Client: Which surface does the binder cover? The target is a bacterial DUF4911 domain-containing protein: MVTYELVIDEPDIWFVQSVLDTADHICMVDKTTMAGPKGHMKVMLSEEAEEDFVYLVKKLWQSSSFTYGRI

The starting minibinder has 92 residues: NEEEGETEEEKEERKKLIHKTRNQLRALKVLVELLKEEKEGKRFKGISERIKPHLKDHKRIFKAFKAKAKSKKAKELVKQIEKEVEKAEALL

Predicted starting complex, target first:
């Protein structure tokens, strides 16, 4: 089990959430906690899915400037 | 171009709807890219089966927006969404 945290500007949270929810065979969004203008989204995935997840995140980066990291 | 006689509540609701719809378009564009990757045999095997029910929900919500789309900006957004839905359906 691998956990990532994405830090996303509020206007982009729905966009990111929508894509990740569709890819529920790769990852699972656990929760998003708001800290001012930023949402802290926790995403859980298997180690086998990590490569596909990072590739997916890079696709999302083409239209949003969130940060992400393994926690 | 905006609705005449519009209350502050209606204006705020319209702004929220447009923002939500723009985000739906952004998500749809990413989903089309994922479908292309799957069709090419590169990544995301099985993503097409996951996308089908989401596309159905997306189309339902889009119908509601299309019925309310009066401004030039809103109508252009409708055209872009219709184009992306068509692309997605062609890849399914």
């Amino acid at each position: 089990m691998v956990t990532y945290e994405l830090v996303i500007d509020e206007p982009d949270i729905w966009f990111v959430q929508s894509v990740l929810d569709t890819a529920d065979h790769i990852c699972m969004v656990d929760k998003t906690t708001m800290a001012g203008p930023k949402g802290h989204m926790k995403v859980m995935l298997s180690e086998e899915a990590e490569e596909d997840f990072v590739y997916l995140v890079k696709k999302l980066w083409q239209s949003s400037s969130f940060t992400y990291g393994r926690i | 171009n905006e609705e005449e006689g519009e209350t502050e509540e209606e204006k705020e609701e319209r702004k929220k709807l447009i923002h939500k719809t723009r985000n739906q378009l952004r998500a749809l564009k990413v989903l089309v890219e994922l479908l292309k990757e799957e069709k090419e045999g590169k990544r995301f095997k099985g993503i097409s089966e996951r996308i089908k029910p989401h596309l159905k929900d997306h189309k339902r919500i889009f119908k509601a927006f299309k019925a309310k789309a009066k401004s030039k900006k809103a109508k252009e957004l409708v055209k872009q969404i219709e184009k992306e839905v068509e692309k997605a359906e062609a890849l399914l």

Consultant: It covers a mostly helical face, spanning the target's Pro11 to Ile26 and Glu51 to Ser63. All structures and outcomes here are computed, and none is confirmed by experiment. We compare each mutant with the parent sequence, the best design so far.

Client: The binder's Gln24, Arg26, Arg43 and Lys45 contact the target's Trp14, Asp12, Glu51 and His25, respectively. Would Q24M+R26H+R43Q+K45A change binding?

Consultant: Yes, it is predicted to be much weaker, with no reliable pose. Losing both arginines' salt bridges may contribute, but the mutations can't be separated.

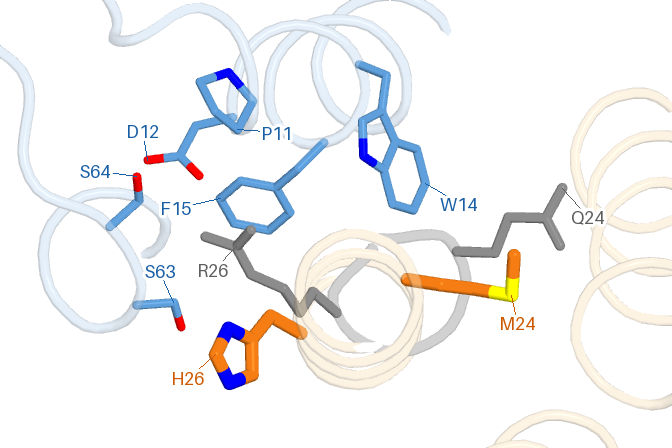
R26H and Q24M near the target's Asp12, Trp14 and Phe15, with old side chains gray, new ones orange and target residues blue. Here and below, any dashes link polar atoms that lie close in one sampled model; the description keeps to bonds found in a majority of the models.

Client: The binder's Arg26 and Val30 pack against the target's Phe15, while Gly46 and Ile47 lie by its His25. Does R26Y+V30H+G46A+I47Y enhance binding?

Consultant: No, predicted binding falls sharply, and the placement is uncertain. Three new rings may crowd the interface.

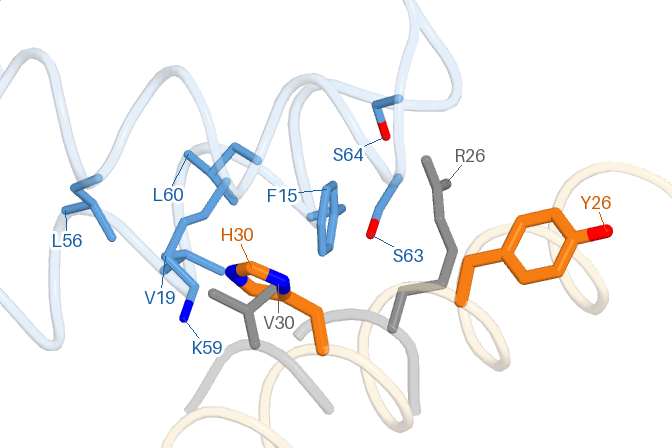
V30H and R26Y near the target's Phe15, Val19 and Leu60.

Client: The binder's loop residue Arg43 forms salt bridges with the target's Glu51 and Asp52 and rests on its Tyr55. Does R43K cost us anything?

Consultant: Yes, some predicted binding is lost, and no dependable pose emerges. Lysine keeps the charge, but probably can't span two carboxylates and lie against a ring as arginine's flat guanidinium does.

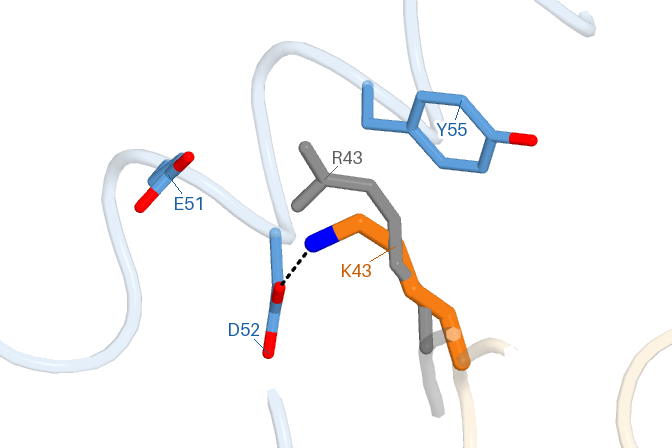
R43K beside the target's Glu51, Asp52 and Tyr55.

Client: In the binder's second helix, His54 packs against the target's Thr22. Where does H54K land relative to the parent sequence?

Consultant: Above it in the predictions, so it becomes the parent. Lysine only grazes that threonine, while the binder's Arg50 gains a hydrogen bond to the target's His25. Positive charge may suit the target's nearby Asp21, though no salt bridge appears.

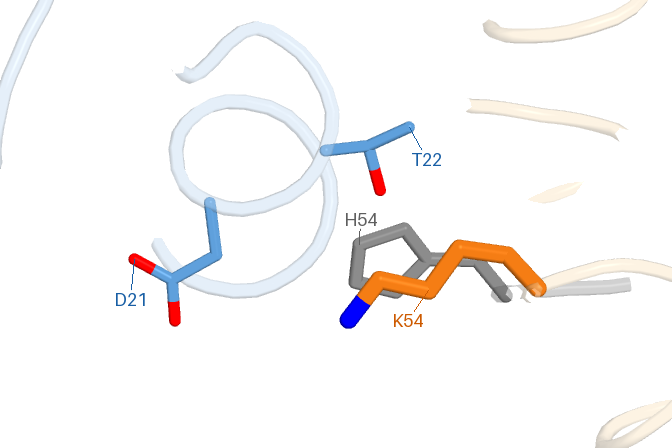
H54K beside the target's Asp21 and Thr22.

Client: Glu33, in the binder's first helix, just brushes the target's Lys59. Does E33D make a better binder?

Consultant: No, it is predicted to be about the same, so Glu33 stays. Aspartate lightly touches the target's Lys59 and Gln62, and keeping the charge probably suffices here.

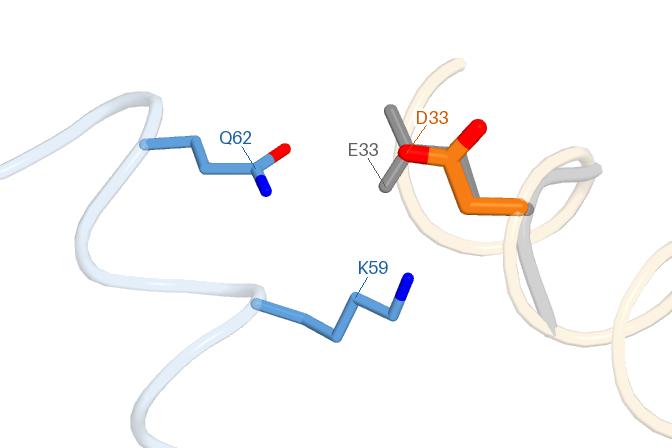
E33D beside the target's Lys59 and Gln62.

Client: The binder's Arg26 contacts the target's Asp12, Phe15 and Ser63, and Glu37 its Tyr55 and Lys59. Ile51 skims its Thr22, and Val85 has no steady contact. Would R26M+E37D+I51V+V85I bind differently?

Consultant: Yes, more strongly by prediction, and all four carry forward. Met26 gives up a salt bridge but packs against the target's Phe15 and Ser63. The binder's Asp37 leaves the tyrosine, and both it and Glu33 pair with the target's Lys59. Either nonpolar packing or the paired acids could explain the gain.

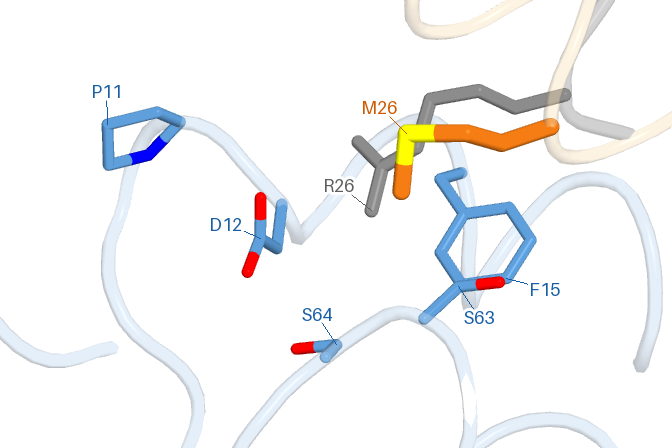
R26M near the target's Asp12, Phe15 and Ser63.

Client: The binder's Leu34 packs against the target's Leu56. Does L34E enhance binding?

Consultant: No, it greatly reduces modelled binding and leaves no credible pose. Burying a carboxylate against leucine is probably costly.

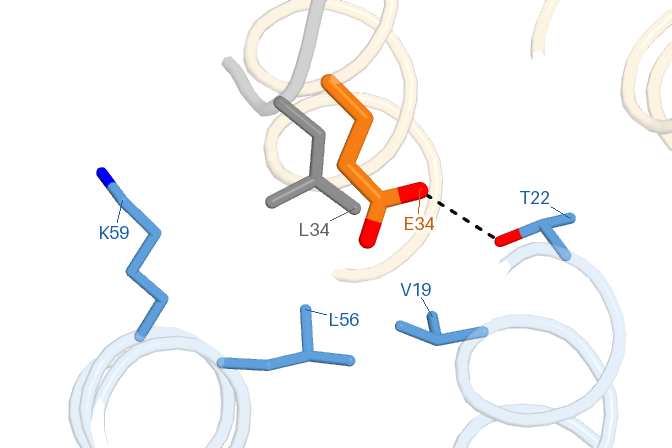
L34E near the target's Val19, Leu56 and Lys59.

Client: Ser48, in the binder's second helix, makes no lasting target contact. Does S48A cost anything?

Consultant: No, predicted binding holds, and the parent stays. Alanine makes no contact either, which likely explains the tolerance, although the binder's Arg43 loses its packing against the target's Glu51.

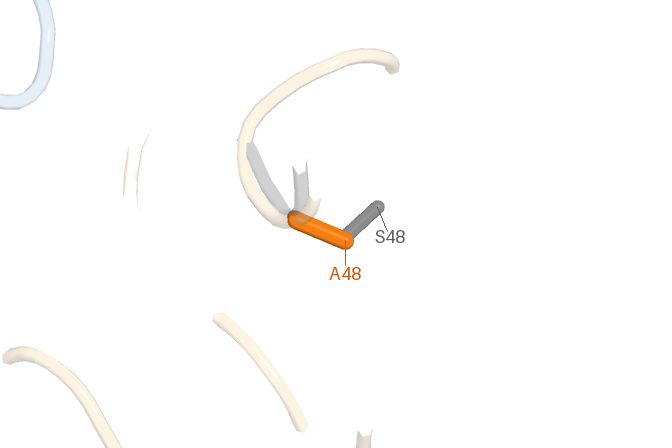
S48A, with no target residue close enough to draw.

Client: The binder's Asn23 hydrogen-bonds to the target's Pro11 backbone, Leu31 and Ile47 pack on its Thr22, and Arg43 bridges its Glu51 and Asp52. Where does N23K+L31V+R43K+I47V land?

Consultant: Far below the parent in predicted binding, without a trustworthy pose. R43K was already unfavorable alone, and the smaller valines may loosen the packing too.

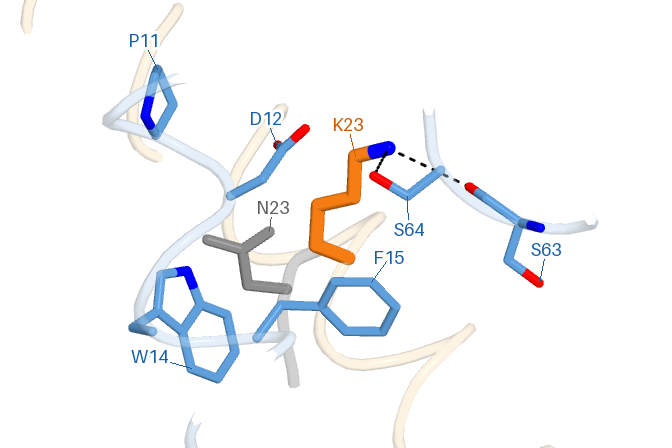
N23K near the target's Pro11, Trp14 and Phe15.

Client: The binder's Asn23 and Ala27 lie by the target's Phe15, and Leu31 and Ile47 by its Thr22. Does N23D+A27L+L31M+I47R make a better binder?

Consultant: No, a much worse one is predicted, with no settled pose. Aspartate can't donate asparagine's hydrogen bond, and arginine brings charge to a packing site, but neither is tested alone.

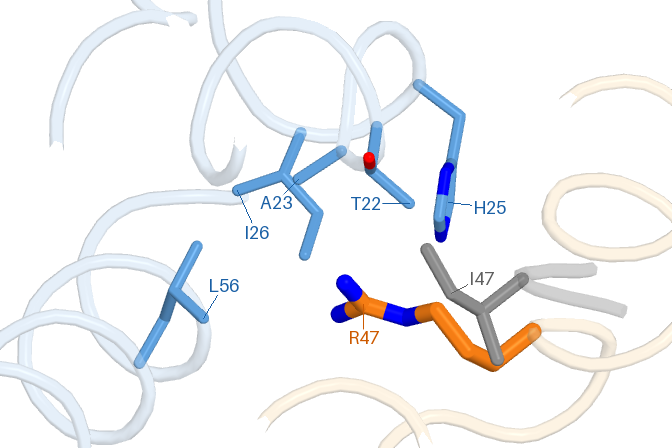
I47R near the target's Thr22, Ala23 and His25.

Client: The binder's Asn23 and Gln24 pack against the target's Trp14, Gly46 grazes its His25, and Arg50 pairs with its Asp24. Would N23Y+Q24W+G46T+R50L change binding?

Consultant: Yes, it should be far weaker according to the prediction, which finds no convincing pose. Added bulk or the loss of arginine's polar contacts could be responsible.

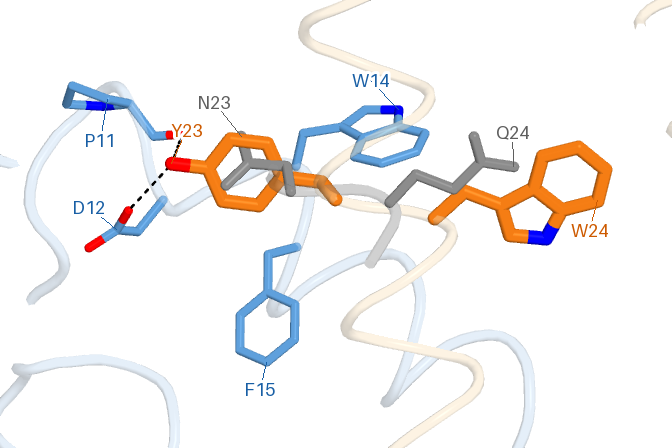
N23Y and Q24W near the target's Pro11, Trp14 and Phe15.

Client: The binder's Met26 packs on the target's Phe15, Arg50 pairs with its Asp24, and Lys54 touches its Thr22. Lys73 has no steady contact. Does M26R+R50H+K54H+K73E enhance binding?

Consultant: No, it reduces predicted binding. Arg26 regains its salt bridge to the target's Asp12, but His50 offers the target's Asp24 a hydrogen bond in place of a salt bridge. That trade may hurt, as may undoing H54K.

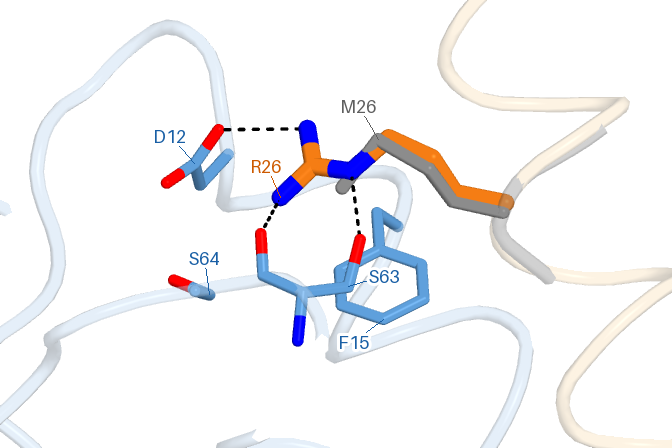
M26R near the target's Asp12, Phe15 and Ser63.

Client: The binder's Ile47 nestles against the target's Thr22, Ala23 and His25. Does I47T cost anything?

Consultant: Yes, a great deal of predicted binding. Threonine keeps only a glancing contact with that histidine. The binder's Phe44 also loses the target's Leu56, and Arg50 its hydrogen bond to the histidine, suggesting that isoleucine's nonpolar bulk supports its neighbors.

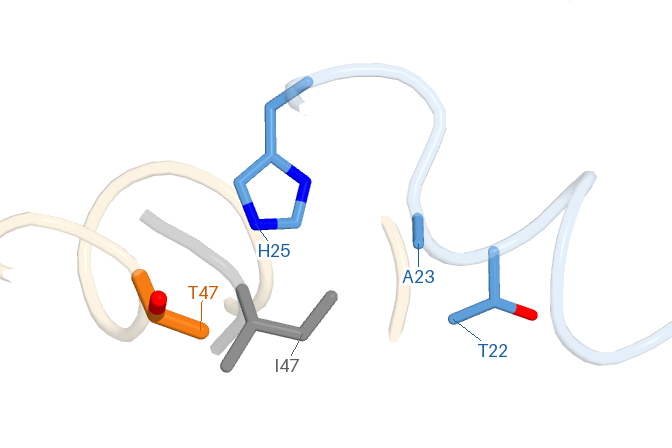
I47T beside the target's Thr22, Ala23 and His25.

Client: The binder's Glu33 now forms a salt bridge with the target's Lys59. Where does E33F land?

Consultant: Far below the parent, by prediction, with the pose unresolved. Phenylalanine removes the charge and may also be too bulky.

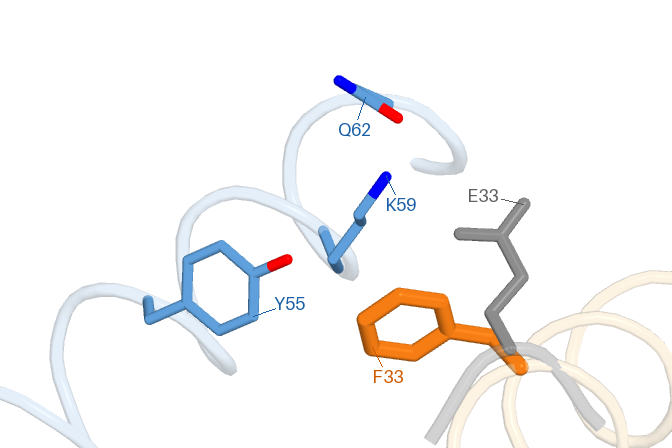
E33F near the target's Tyr55, Lys59 and Gln62.

Client: And does E33Q, at that same salt bridge, make a better binder?

Consultant: No, a worse one in the modelling. Glutamine still packs against the target's Lys59, but the salt bridges from binder positions 33 and 37 both disappear. Since aspartate was tolerated earlier, charge seems to matter more than length.

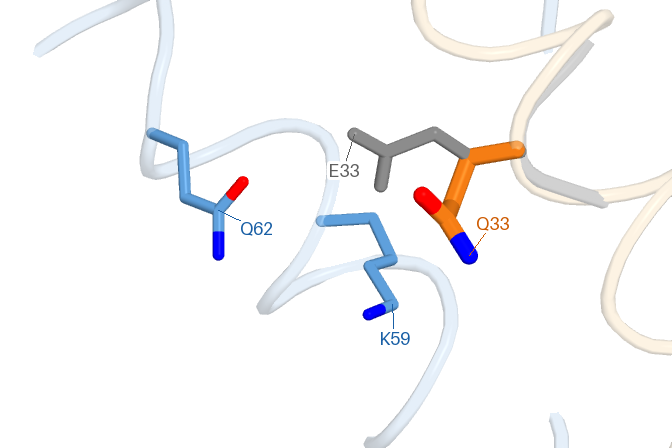
E33Q beside the target's Lys59 and Gln62.

Client: In the binder's first helix, His19 packs against the target's Pro11 and hydrogen-bonds to its backbone. Would H19N bind differently?

Consultant: Yes, it is expected to bind more strongly, and becomes the parent. Asparagine keeps both contacts, and the binder's Arg22 adds a hydrogen bond to the same proline's backbone. The smaller side chain may give it room.

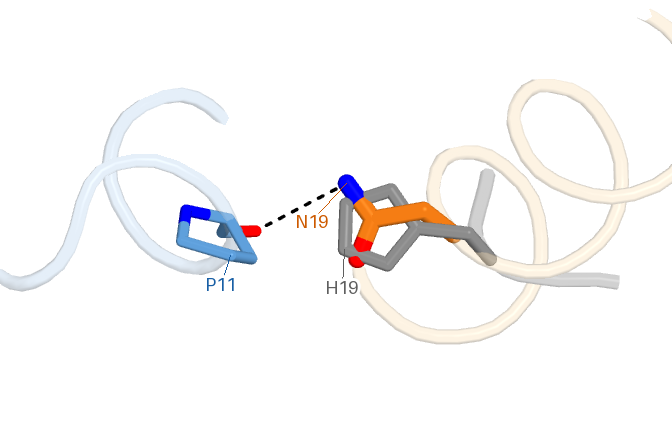
H19N beside the target's Pro11.

Client: Back to the binder's Leu34, against the target's Leu56. Does L34A enhance binding?

Consultant: No, predicted binding drops steeply. Alanine makes no steady contact, the binder's Glu33 loses its salt bridge, and Ile47 slips off the target's Thr22. Together with L34E, this suggests the site needs both size and hydrophobicity.

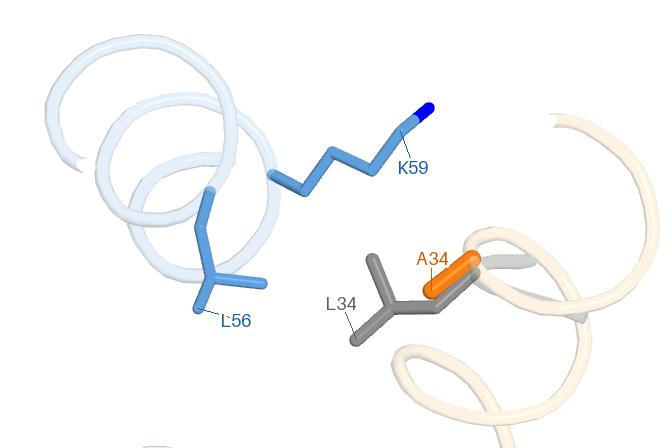
L34A near the target's Leu56 and Lys59.

Client: The binder's Ala27 grazes the target's Phe15, Arg50 pairs with its Asp24, Lys54 touches its Thr22, and Ile61 packs on its Trp14. Does A27G+R50L+K54Q+I61T cost anything?

Consultant: Yes, the predicted loss is large, and no firm pose remains. Two positive charges go, and glycine may destabilize the helix, but the blame can't be assigned.

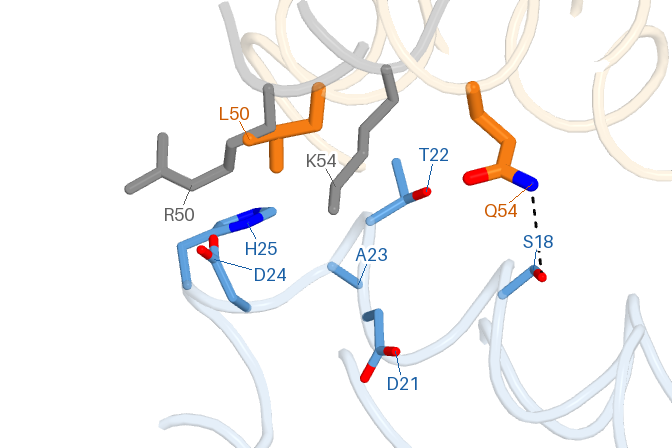
R50L and K54Q near the target's Asp21, Thr22, Asp24 and His25.

Client: Which design comes out best?

Consultant: The one carrying H19N+R26M+E37D+I51V+H54K+V85I, predicted to bind far better than the start, with a confidently modelled interface: NEEEGETEEEKEERKKLINKTRNQLMALKVLVELLKDEKEGKRFKGISERVKPKLKDHKRIFKAFKAKAKSKKAKELVKQIEKEIEKAEALL

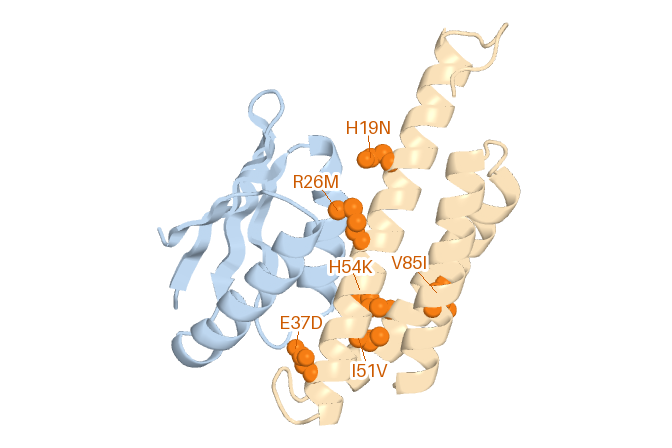
The final complex, with the target pale blue, the binder pale orange and side chains that differ from the start as orange spheres.

Client: What does this target want from a binder?

Consultant: The predictions favor nonpolar packing flanked by matched charges. The binder's Leu34 sits against the target's Leu56, and Ile47 against its Thr22, Ala23 and His25. Met26, Val30 and Phe44 extend that packing, though none is tested alone.

Around it, they favor Arg43 for the target's Glu51 and Asp52, and an acid at binder position 33, joined by Asp37, for its Lys59. Lysine beats histidine at binder position 54, and asparagine beats it at 19, beside the target's Pro11 backbone. The binder's Asn23 and Arg50 look worth keeping, though that evidence comes from combined mutations.

They disfavor the smaller or more polar replacements tried at binder positions 34 and 47, neutral side chains at 33, and even lysine at 43.